The target is a DUF1330 domain-containing protein from Pseudomonadota.

Target sequence: MSDKVYVIANFEISNSEEFRNYEKGFFGILKKHGGEFITFDDTPEKIEGEELKGRVAMWTFNSKNEFDSWYNDEEYQKLSKDHRHPNSVMHNLSVIKSLG

Starting antibody Fv, numbered sequentially along each chain: VH: EVQLVESGPALVKPTQTLTLTCSFSGFSLSFIQLELSWIRQPPGKALEWLALIEEIFGKEYITYSSSLKTRLTISKDTSKSQVVLTMTNMDPVDTATYYCARVEFGSVSSDEAAELWGRGTLVTVSS VL: QPVLTQPPSASGTPGQRVTISCSGSSSIKGGDGVSWYQQVPGTAPKLLIYGSNKRPSGVPDRFSGSKSATSASLAISGLQSEDEADYYCAAWESDDGDAVVFGGGTKLTVL

Predicted structure:
């Protein structure tokens, strides 16, 4: 019933000082599109299944449309290209529907 | 309402070490992001940046003024909602009003600015 | 160490437009954002402009900022007596040296 979506990311950071520039810009652009950060964990505990490698982070948007506006934002894409792509390996970036 | 309050001695003798505390309240201390700066202003003179402390994703980053870095130490106590600045070997030329300020990010790093300032605390260095 | 140069003083009469310049060859040329602060004597500075041309909530639109390759400018239109204050520019740099460089300040007198 809710339009809300959750975003889940699992990625390894290869150069933390350079990746910091992505981290610093992330929250302003997230807020611009109505996104809300939930949590992160750099050392998730494996219980079963395939091991998660590196950071797991979660955030939300009020709808898929706001996720799309955020992800396609030219400022976000530049931030990501300049600072995230060269300094990390993305294992999973997924959008998950809310049950409401 | 968000507040920053500087505290410390009003008078320091030459060669002594100054310790200043910035206490903050009225905003959630997020594990995700905190950025605070110390700035001083000698009487009748310009603003001078001293130090910046950032915490991003549980990792701390500290930058000091290049001209003063051997004399400055900044640290954060999250449990007390405080940032502490220490400045060694004080001299009469260090007499100034000392401010702490919260730095805010915009959508890019070039949007950084000191958004919220404390009222300042005057420190006089005299015999 | 980089220095941002501002005129030491500026003046205008109520209703006029006043412009305060901020120049620095390396700090501003590097593409860093410029912020502007107003300081009424005896008080702490207050943010007026960030990111060279953006106003925080609560700052009147008669305050505006701009930036070129080597300089930044604060403009105050519709000058009012309460605008009499000191004005500082600052550049937020991305290198590992100084994170912030302030200008020398401009004392604005409203005649």
């Amino acid at each position: 019933m809710s339009d809300k979506v959750y975003v889940i990311a699992n990625f390894e950071i290869s150069n933390s000082e350079e990746f910091r520039n992505y981290e610093k810009g992330f929250f302003g652009i997230l807020k611009k599109h109505g996104g809300e950060f939930i949590t992160f964990d750099d050392t998730p505990e494996k219980i079963e299944g395939e091991e998660l490698k590196g950071r797991v982070a979660m955030w939300t948007f009020n709808s898929k449309n706001e996720f799309d506006s955020w992800y396609n934002d030219e400022e976000y894409q530049k931030l990501s290209k300049d600072h995230r792509h060269p300094n990390s390996v993305m294992h999973n970036l997924s959008v998950i529907k809310s049950l409401g | 309402e968000v507040q920053l309050v500087e505290s410390g001695p009003a008078l320091v003798k030459p060669t002594q070490t100054l310790t200043l505390t910035c206490s903050f309240s009225g905003f959630s201390l997020s594990f995700i992001q905190l950025e605070l700066s110390w700035i001083r202003q000698p009487p009748g003179k310009a603003l001078e940046w001293l130090a910046l402390i950032e915490e991003i994703f549980g990792k701390e980053y500290i930058t000091y003024s290049s001209s003063l870095k051997t004399r400055l130490t900044i640290s954060k106590d999250t449990s007390k909602s405080q940032v502490v600045l220490t400045m060694t070997n004080m001299d009469p030329v260090d007499t100034a009003t000392y401010y702490c300020a919260r730095v805010e990010f915009g959508s890019v790093s070039s949007d950084e600015a000191a958004e919220l300032w404390g009222r300042g605390t005057l420190v006089t260095v005299s015999s | 160490q980089p220095v941002l140069t501002q005129p030491p003083s500026a003046s205008g009469t109520p209703g006029q437009r006043v412009t305060i310049s901020c120049s620095g060859s390396s700090s501003i040329k590097g593409g860093d954002g410029v912020s502007w602060y107003q300081q009424v004597p005896g008080t702490a500075p207050k943010l007026l402009i960030y990111g060279s041309n953006k106003r925080p909530s609560g700052v009147p639109d008669r305050f505006s900022g701009s930036k070129s390759a080597t300089s930044a400018s604060l403009a105050i239109s519709g000058l009012q007596s309460e605008d009499e204050a000191d004005y500082y520019c600052a550049a937020w740099e991305s290198d590992d040296g100084d994170a912030v460089v302030f200008g020398g300040g401009t004392k604005l007198t409203v005649l």

All structures and binding effects described here come from computation and are not experimental findings.

The first mutant combines heavy E54→D, I56→D and E112→Y. In the parent, the starting design, E54 forms salt bridges with target R20 and K24, I56 rests against target E23 and K24, and E112 also pairs with K24. Evaluated against the target, the variant shows a predicted loss in affinity. No reliable bound structure emerges. Shortening one acid and removing another may weaken the pairing with K24, while D56 may repel E23.

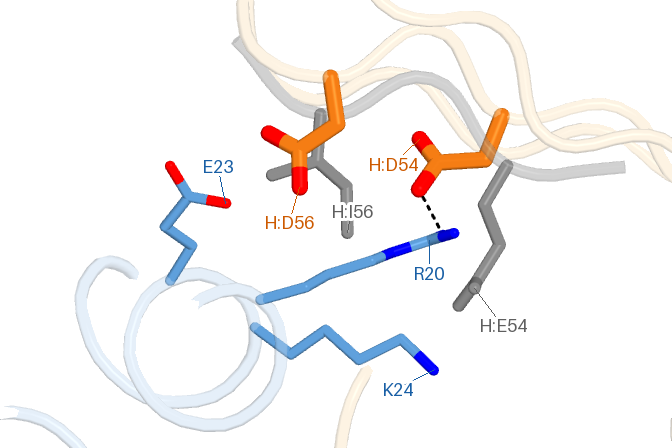
Heavy I56→D and E54→D near target R20, E23 and K24, with old side chains gray, new ones orange and target residues blue. Here and below, any dashes link polar atoms that lie close in one sampled model; the discussion ignores those that don't recur across predictions.

Next come heavy F57→L, G58→M and Y61→N, all in CDR-H2. F57 lies against target E23, F27, F37, F40 and R55, G58 grazes F40, and Y61 leans on target R20. This variant's engagement with the target likely remains steady, and the parent is kept. L57 retains every partner but R55, M58 meets F40, and N61 only brushes R20. Heavy E54, I56 and K59 make new contacts with R20, so gains may offset losses.

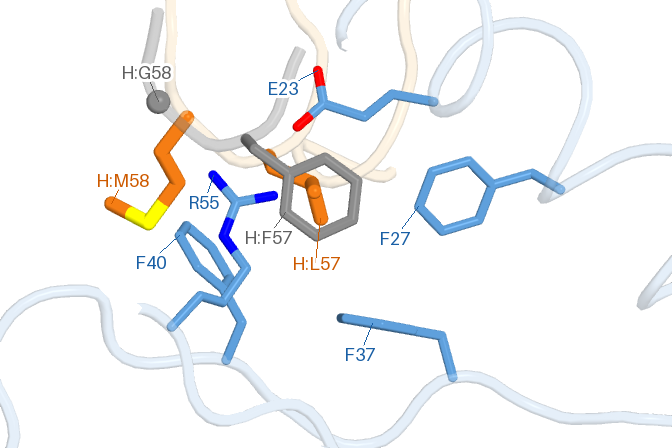
Heavy F57→L and G58→M beside target E23, F27, F37, F40 and R55.

Heavy I32→M, E54→W and F105→Q alter all three heavy CDRs. I32 contacts target F27 and F37, E54 pairs with target R20 and K24, and F105 lies along K24. The mutations make predicted binding much weaker. The complex cannot be modelled with confidence, but replacing a charge partner with a bulky indole and an aromatic ring with a polar amide plausibly undermines the hold on K24.

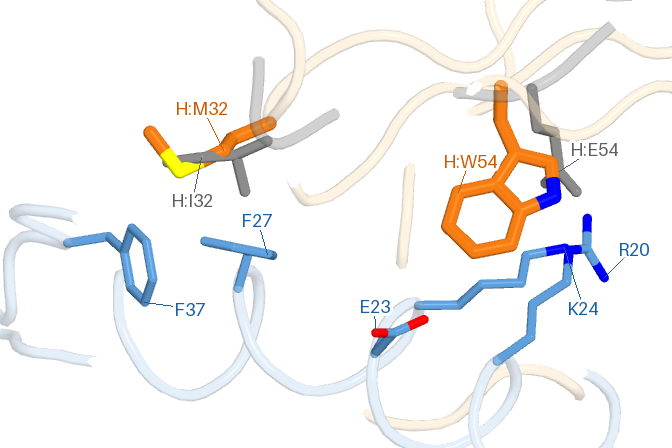
Heavy E54→W and I32→M with target R20, E23, K24, F27 and F37.

Heavy E54→Y, G58→Y and S107→T replace the acid facing target R20 and K24, the glycine near target F40, and a serine that touches target I29 and hydrogen-bonds to E75. The computed result is a loss in affinity, with the binding mode unresolved. Threonine keeps a hydroxyl, so the lost charge or the two added rings are more obvious suspects, though none is tested alone.

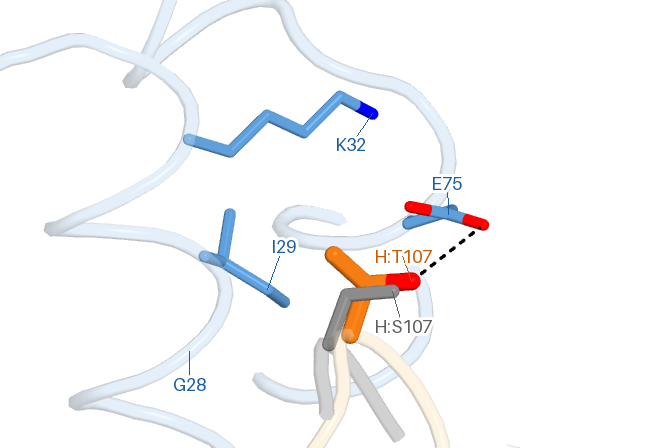
Heavy S107→T near target G28, I29, K32 and E75.

Heavy I32→L, F57→I and F105→W all preserve hydrophobic character. I32 and F57 share the target's phenylalanine patch, formed by F27, F37 and F40, and F105 contacts target K24. Engagement with the target likely fades, and no dependable placement is found. Shape may matter as well as hydrophobicity: isoleucine branches close to the backbone, and tryptophan needs more room than phenylalanine.

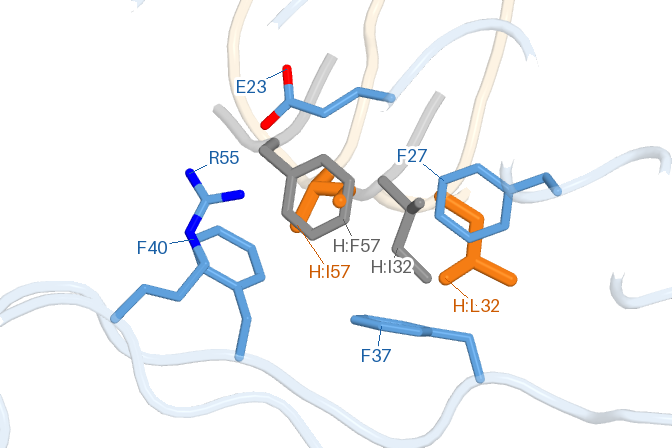
Heavy F57→I and I32→L beside target E23, F27, F37, F40 and R55.

Heavy F57→N, S107→T and E112→R change the ring on the phenylalanine patch, the hydrogen-bond partner of target E75 and an acid paired with target K24. Together they make modelled binding much weaker. The new contacts are uncertain, but asparagine would cover little of the nonpolar surface, and arginine would set a positive charge against K24.

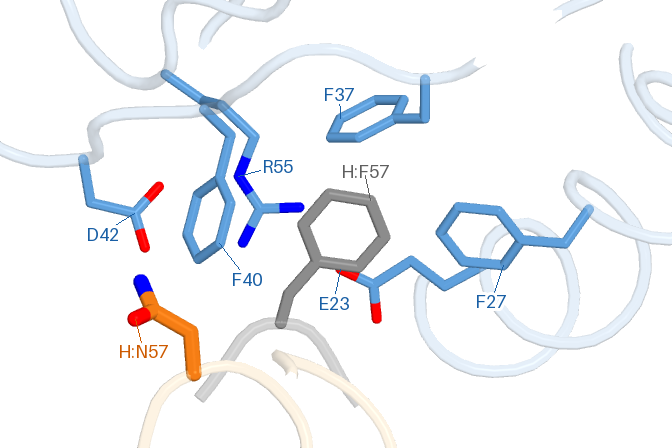
Heavy F57→N, overlaid on the parent's pose, with target E23, F27, F37, F40 and R55.

In heavy I56→D, Y61→K and G106→E, the original residues contact target E23 and K24, lean on target R20, and skim target G28, respectively. The variant is predicted to lose affinity. Its position on the target is unclear. Like-charge repulsion is a possible cause, since D56 would sit near E23 and K61 near R20.

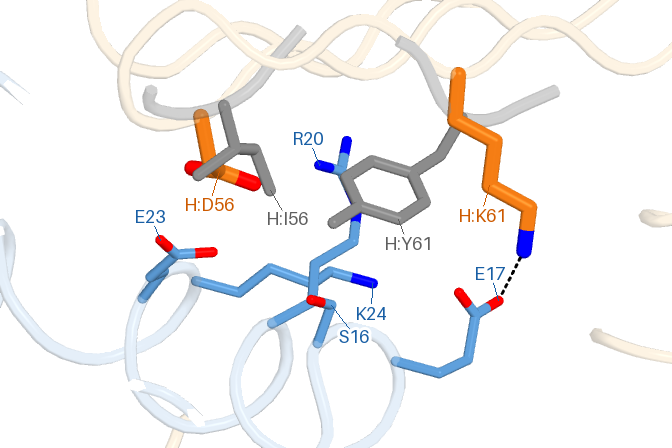
Heavy I56→D and Y61→K near target R20, E23 and K24.

Heavy L34→F is a single mutation at a CDR-H1 position with no persistent target contact. The variant's engagement with the target likely intensifies, and it becomes the parent. F34 makes no persistent contact either, so the interface does not explain the gain. The larger side chain may support the neighboring loop residues from within the antibody.

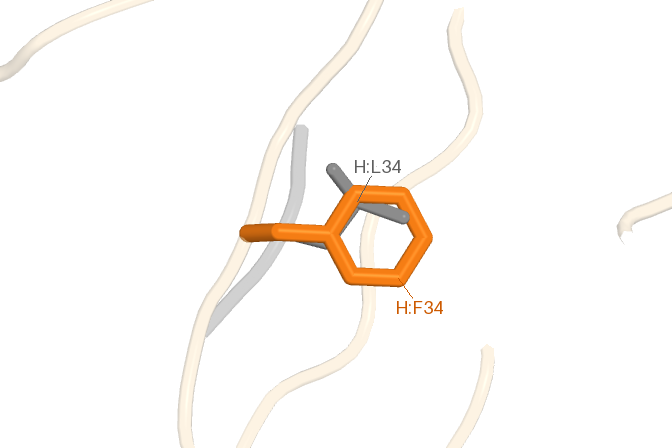
Heavy L34→F, with no target residue close enough to be drawn.

Heavy E54→F, G106→R and S107→D replace the partner of target R20 and K24, the glycine beside target G28 and the serine bonded to target E75. They make predicted binding much weaker, leaving no trustworthy model of the complex. F54 cannot form salt bridges, R106 adds bulk and charge close to a target helix, and D107 would face another acid. Any of these could contribute.

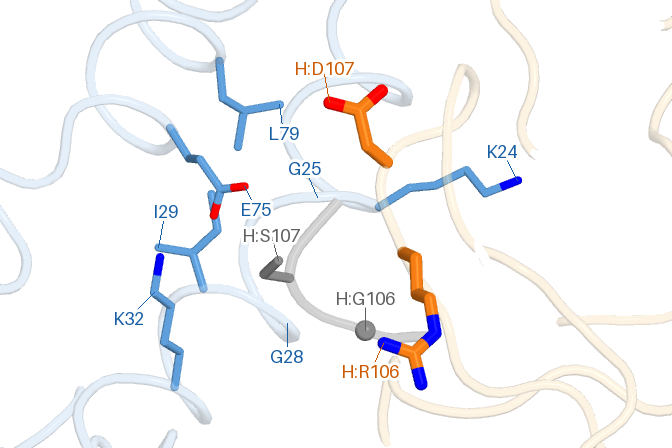
Heavy S107→D and G106→R, overlaid on the parent's pose, with target K24, G28, I29 and E75.

Heavy F57→H changes only the ring that contacts target E23, F27, F37, F40 and R55. Calculated against the target, the variant shows a large loss in affinity, and its docking is unresolved. This result isolates position 57. Histidine is aromatic but smaller and more polar, which suggests that the phenylalanine patch needs a hydrophobic partner and that a ring alone is not enough.

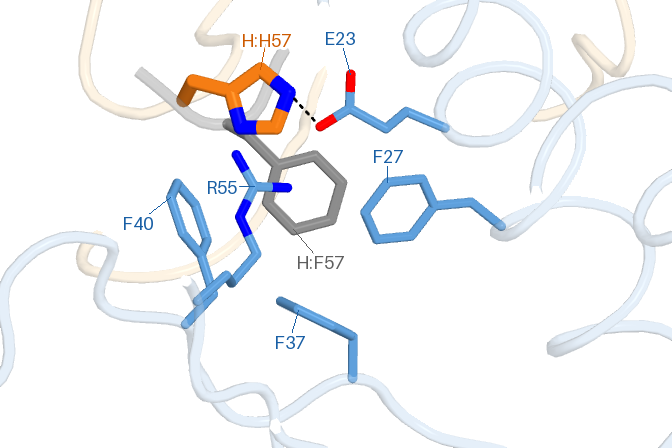
Heavy F57→H beside target E23, F27, F37, F40 and R55.

Heavy Q33→Y, F57→H and G106→L alter two residues that touch target F27 and the glycine bordering target G28. Engagement with the target likely fades sharply, and no convincing complex is obtained. Because F57→H causes a large predicted loss by itself, the result says little about the other two mutations, except that they do not rescue it.

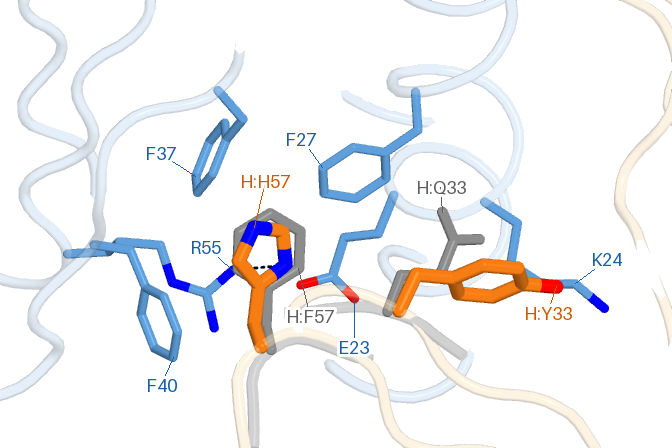
Heavy F57→H and Q33→Y near target K24, F27, F37 and F40.

Heavy F105→Y adds a hydroxyl to a CDR-H3 ring that, in this parent, only brushes target K24 and G28. The mutation makes predicted binding essentially no different, and the parent stays. Y105 settles against K24 but gains no hydrogen bond to the target. Either ring can probably lie along the nonpolar part of the lysine side chain.

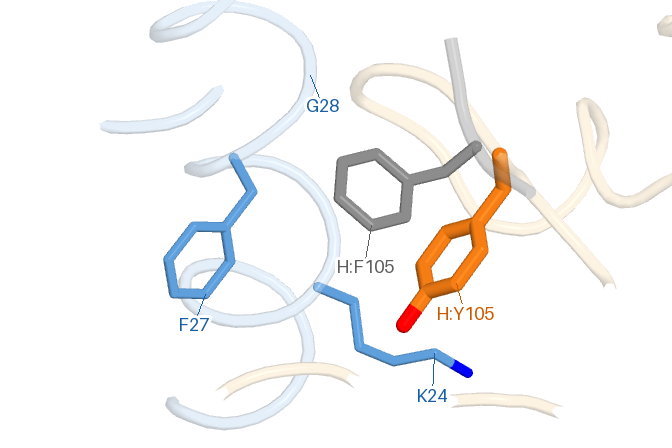
Heavy F105→Y with target K24, F27 and G28.

Heavy I32→P, I56→P and G58→D act on an isoleucine now touching target F27, F37 and F40, another against target E23 and K24, and the glycine near F40. The prediction is a large loss in affinity, with no well-defined binding mode. Prolines may distort both loops while removing hydrophobic surface, and D58 would bring a charge to the edge of the nonpolar patch.

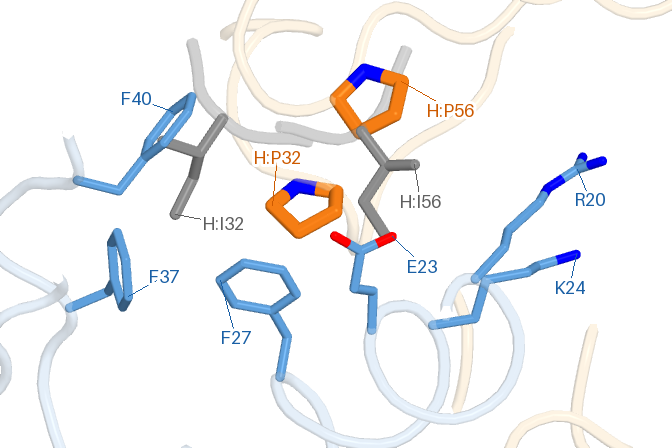
Heavy I32→P and I56→P, overlaid on the parent's pose, with target E23, K24, F27, F37 and F40.

Heavy Q33→V, S110→Y and D111→S change one residue that contacts target F27 and two CDR-H3 residues with no lasting target contact. Engagement with the target likely intensifies greatly, and this mutant becomes the parent. Y110 lies against target L79, D82 and H83, and hydrogen-bonds to D82 and the backbone of K78 and L79. V33 keeps the F27 contact, while S111 stays off the target. Heavy F105 and S107 gain target G25 and heavy I56 gains R20, although heavy E54 loses its salt bridge to R20. The tyrosine's new foothold is the likeliest source of the gain, but its effect is not separated from the other two.

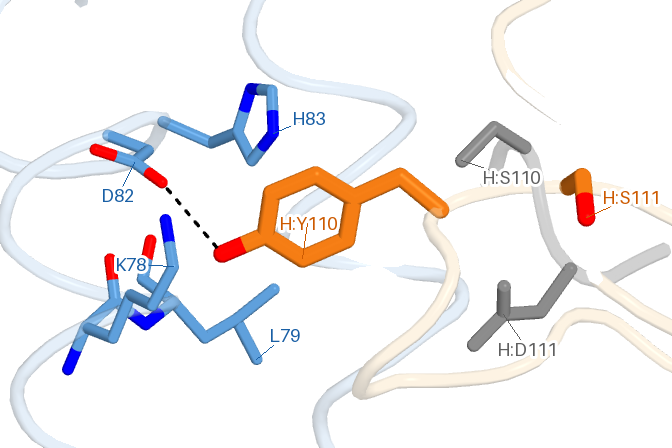
Heavy S110→Y and D111→S, with the parent overlaid on the new pose, near target K78, L79, D82 and H83.

Heavy I32→L is tested alone, at a position that touches target F27 and F37 in this parent. Predicted binding is about the same, so the mutation is not retained. L32 keeps both contacts and also reaches F40. The two isomers appear interchangeable here, which hints that the earlier loss with I32→L, F57→I and F105→W came from the other two mutations, although that parent differed.

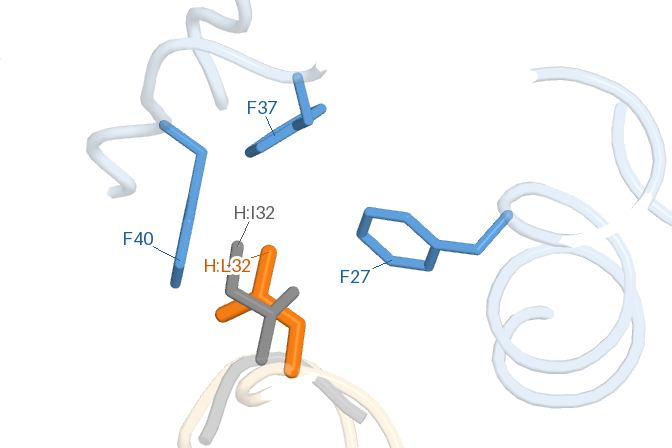
Heavy I32→L beside target F27, F37 and F40.

Heavy S28→N, L29→M and F57→W change two CDR-H1 residues that make no sustained target contact and the ring against target E23, F27, F37, F40 and R55. The variant shows a computed gain in affinity and becomes the parent. W57 hydrogen-bonds to the E23 backbone and trades F27 for target F26 and A57, keeping its other partners. Heavy V33 also loses F27. The indole plausibly helps by pairing a broad hydrophobic face with a hydrogen-bond donor, though N28 and M29, still away from the target, may act indirectly.

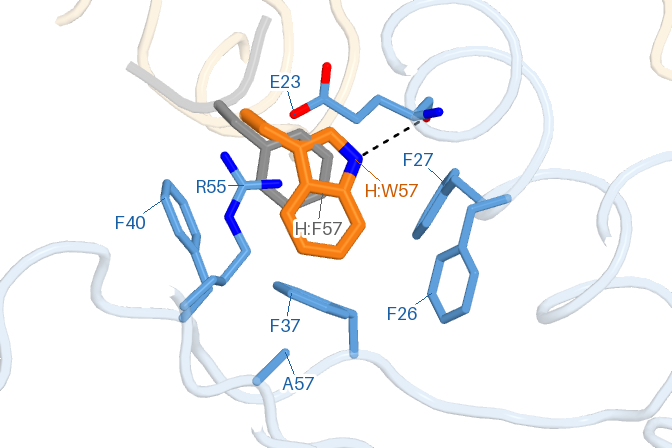
Heavy F57→W with target E23, F26, F27, F37, F40, R55 and A57.

Heavy V33→L, Y61→M and F105→V replace residues that contact target K24, target R20, and target N21, K24 and G25, respectively. The mutations make predicted binding much weaker, and the parent is kept. L33 shifts to F27, which heavy W57 also touches, and M61 stays on R20. V105 retains only K24. Reduced coverage of this target helix may explain the loss, although two aromatic rings are removed at once.

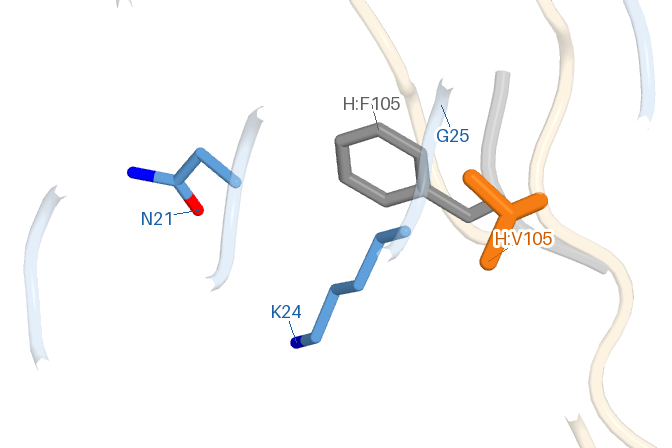
Heavy F105→V near target N21, K24 and G25.

The best design overall carries heavy S28→N, L29→M, Q33→V, L34→F, F57→W, S110→Y and D111→S, with the light chain unchanged. Its modelled interface is confident, and its predicted binding is far stronger than that of the starting design.

Final sequence: VH: EVQLVESGPALVKPTQTLTLTCSFSGFNMSFIVFELSWIRQPPGKALEWLALIEEIWGKEYITYSSSLKTRLTISKDTSKSQVVLTMTNMDPVDTATYYCARVEFGSVSYSEAAELWGRGTLVTVSS VL: QPVLTQPPSASGTPGQRVTISCSGSSSIKGGDGVSWYQQVPGTAPKLLIYGSNKRPSGVPDRFSGSKSATSASLAISGLQSEDEADYYCAAWESDDGDAVVFGGGTKLTVL

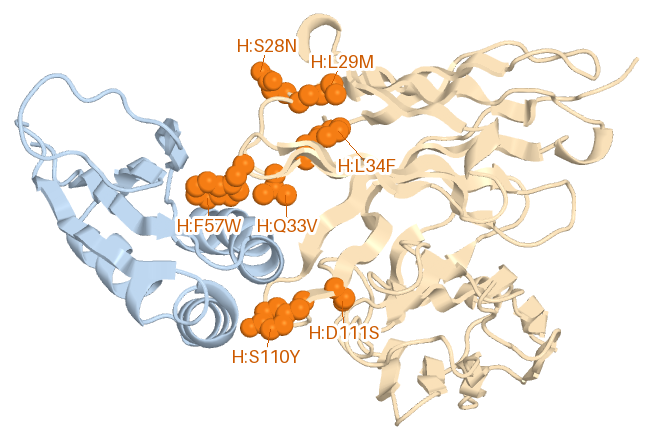
The final complex, with the target pale blue, the binder pale orange and side chains that differ from the start as orange spheres.

The predictions favor a binder that covers three parts of this target through the heavy chain. The patch around target F26, F27, F37 and F40 takes hydrophobic side chains: isoleucine or leucine at heavy 32, and a large residue at heavy 57, where tryptophan also bonds to the E23 backbone. The helix bearing target R20 and K24 is met by glutamates at heavy 54 and 112, isoleucine at 56 and aromatic rings at 61 and 105. The helix from target E75 to H83 is held by hydroxyl groups, with serine at heavy 107 and tyrosine at 110. Away from the interface, phenylalanine is preferred to leucine at heavy 34.

The clearest mutation to avoid is histidine at heavy 57, and other small polar residues there are also suspect. On evidence from combined mutations only, the predictions also disfavor replacing the glutamates that pair with target K24, placing acids near target E23 or E75 or bases near R20 or K24, introducing proline at heavy 32 and 56, and shrinking heavy 105.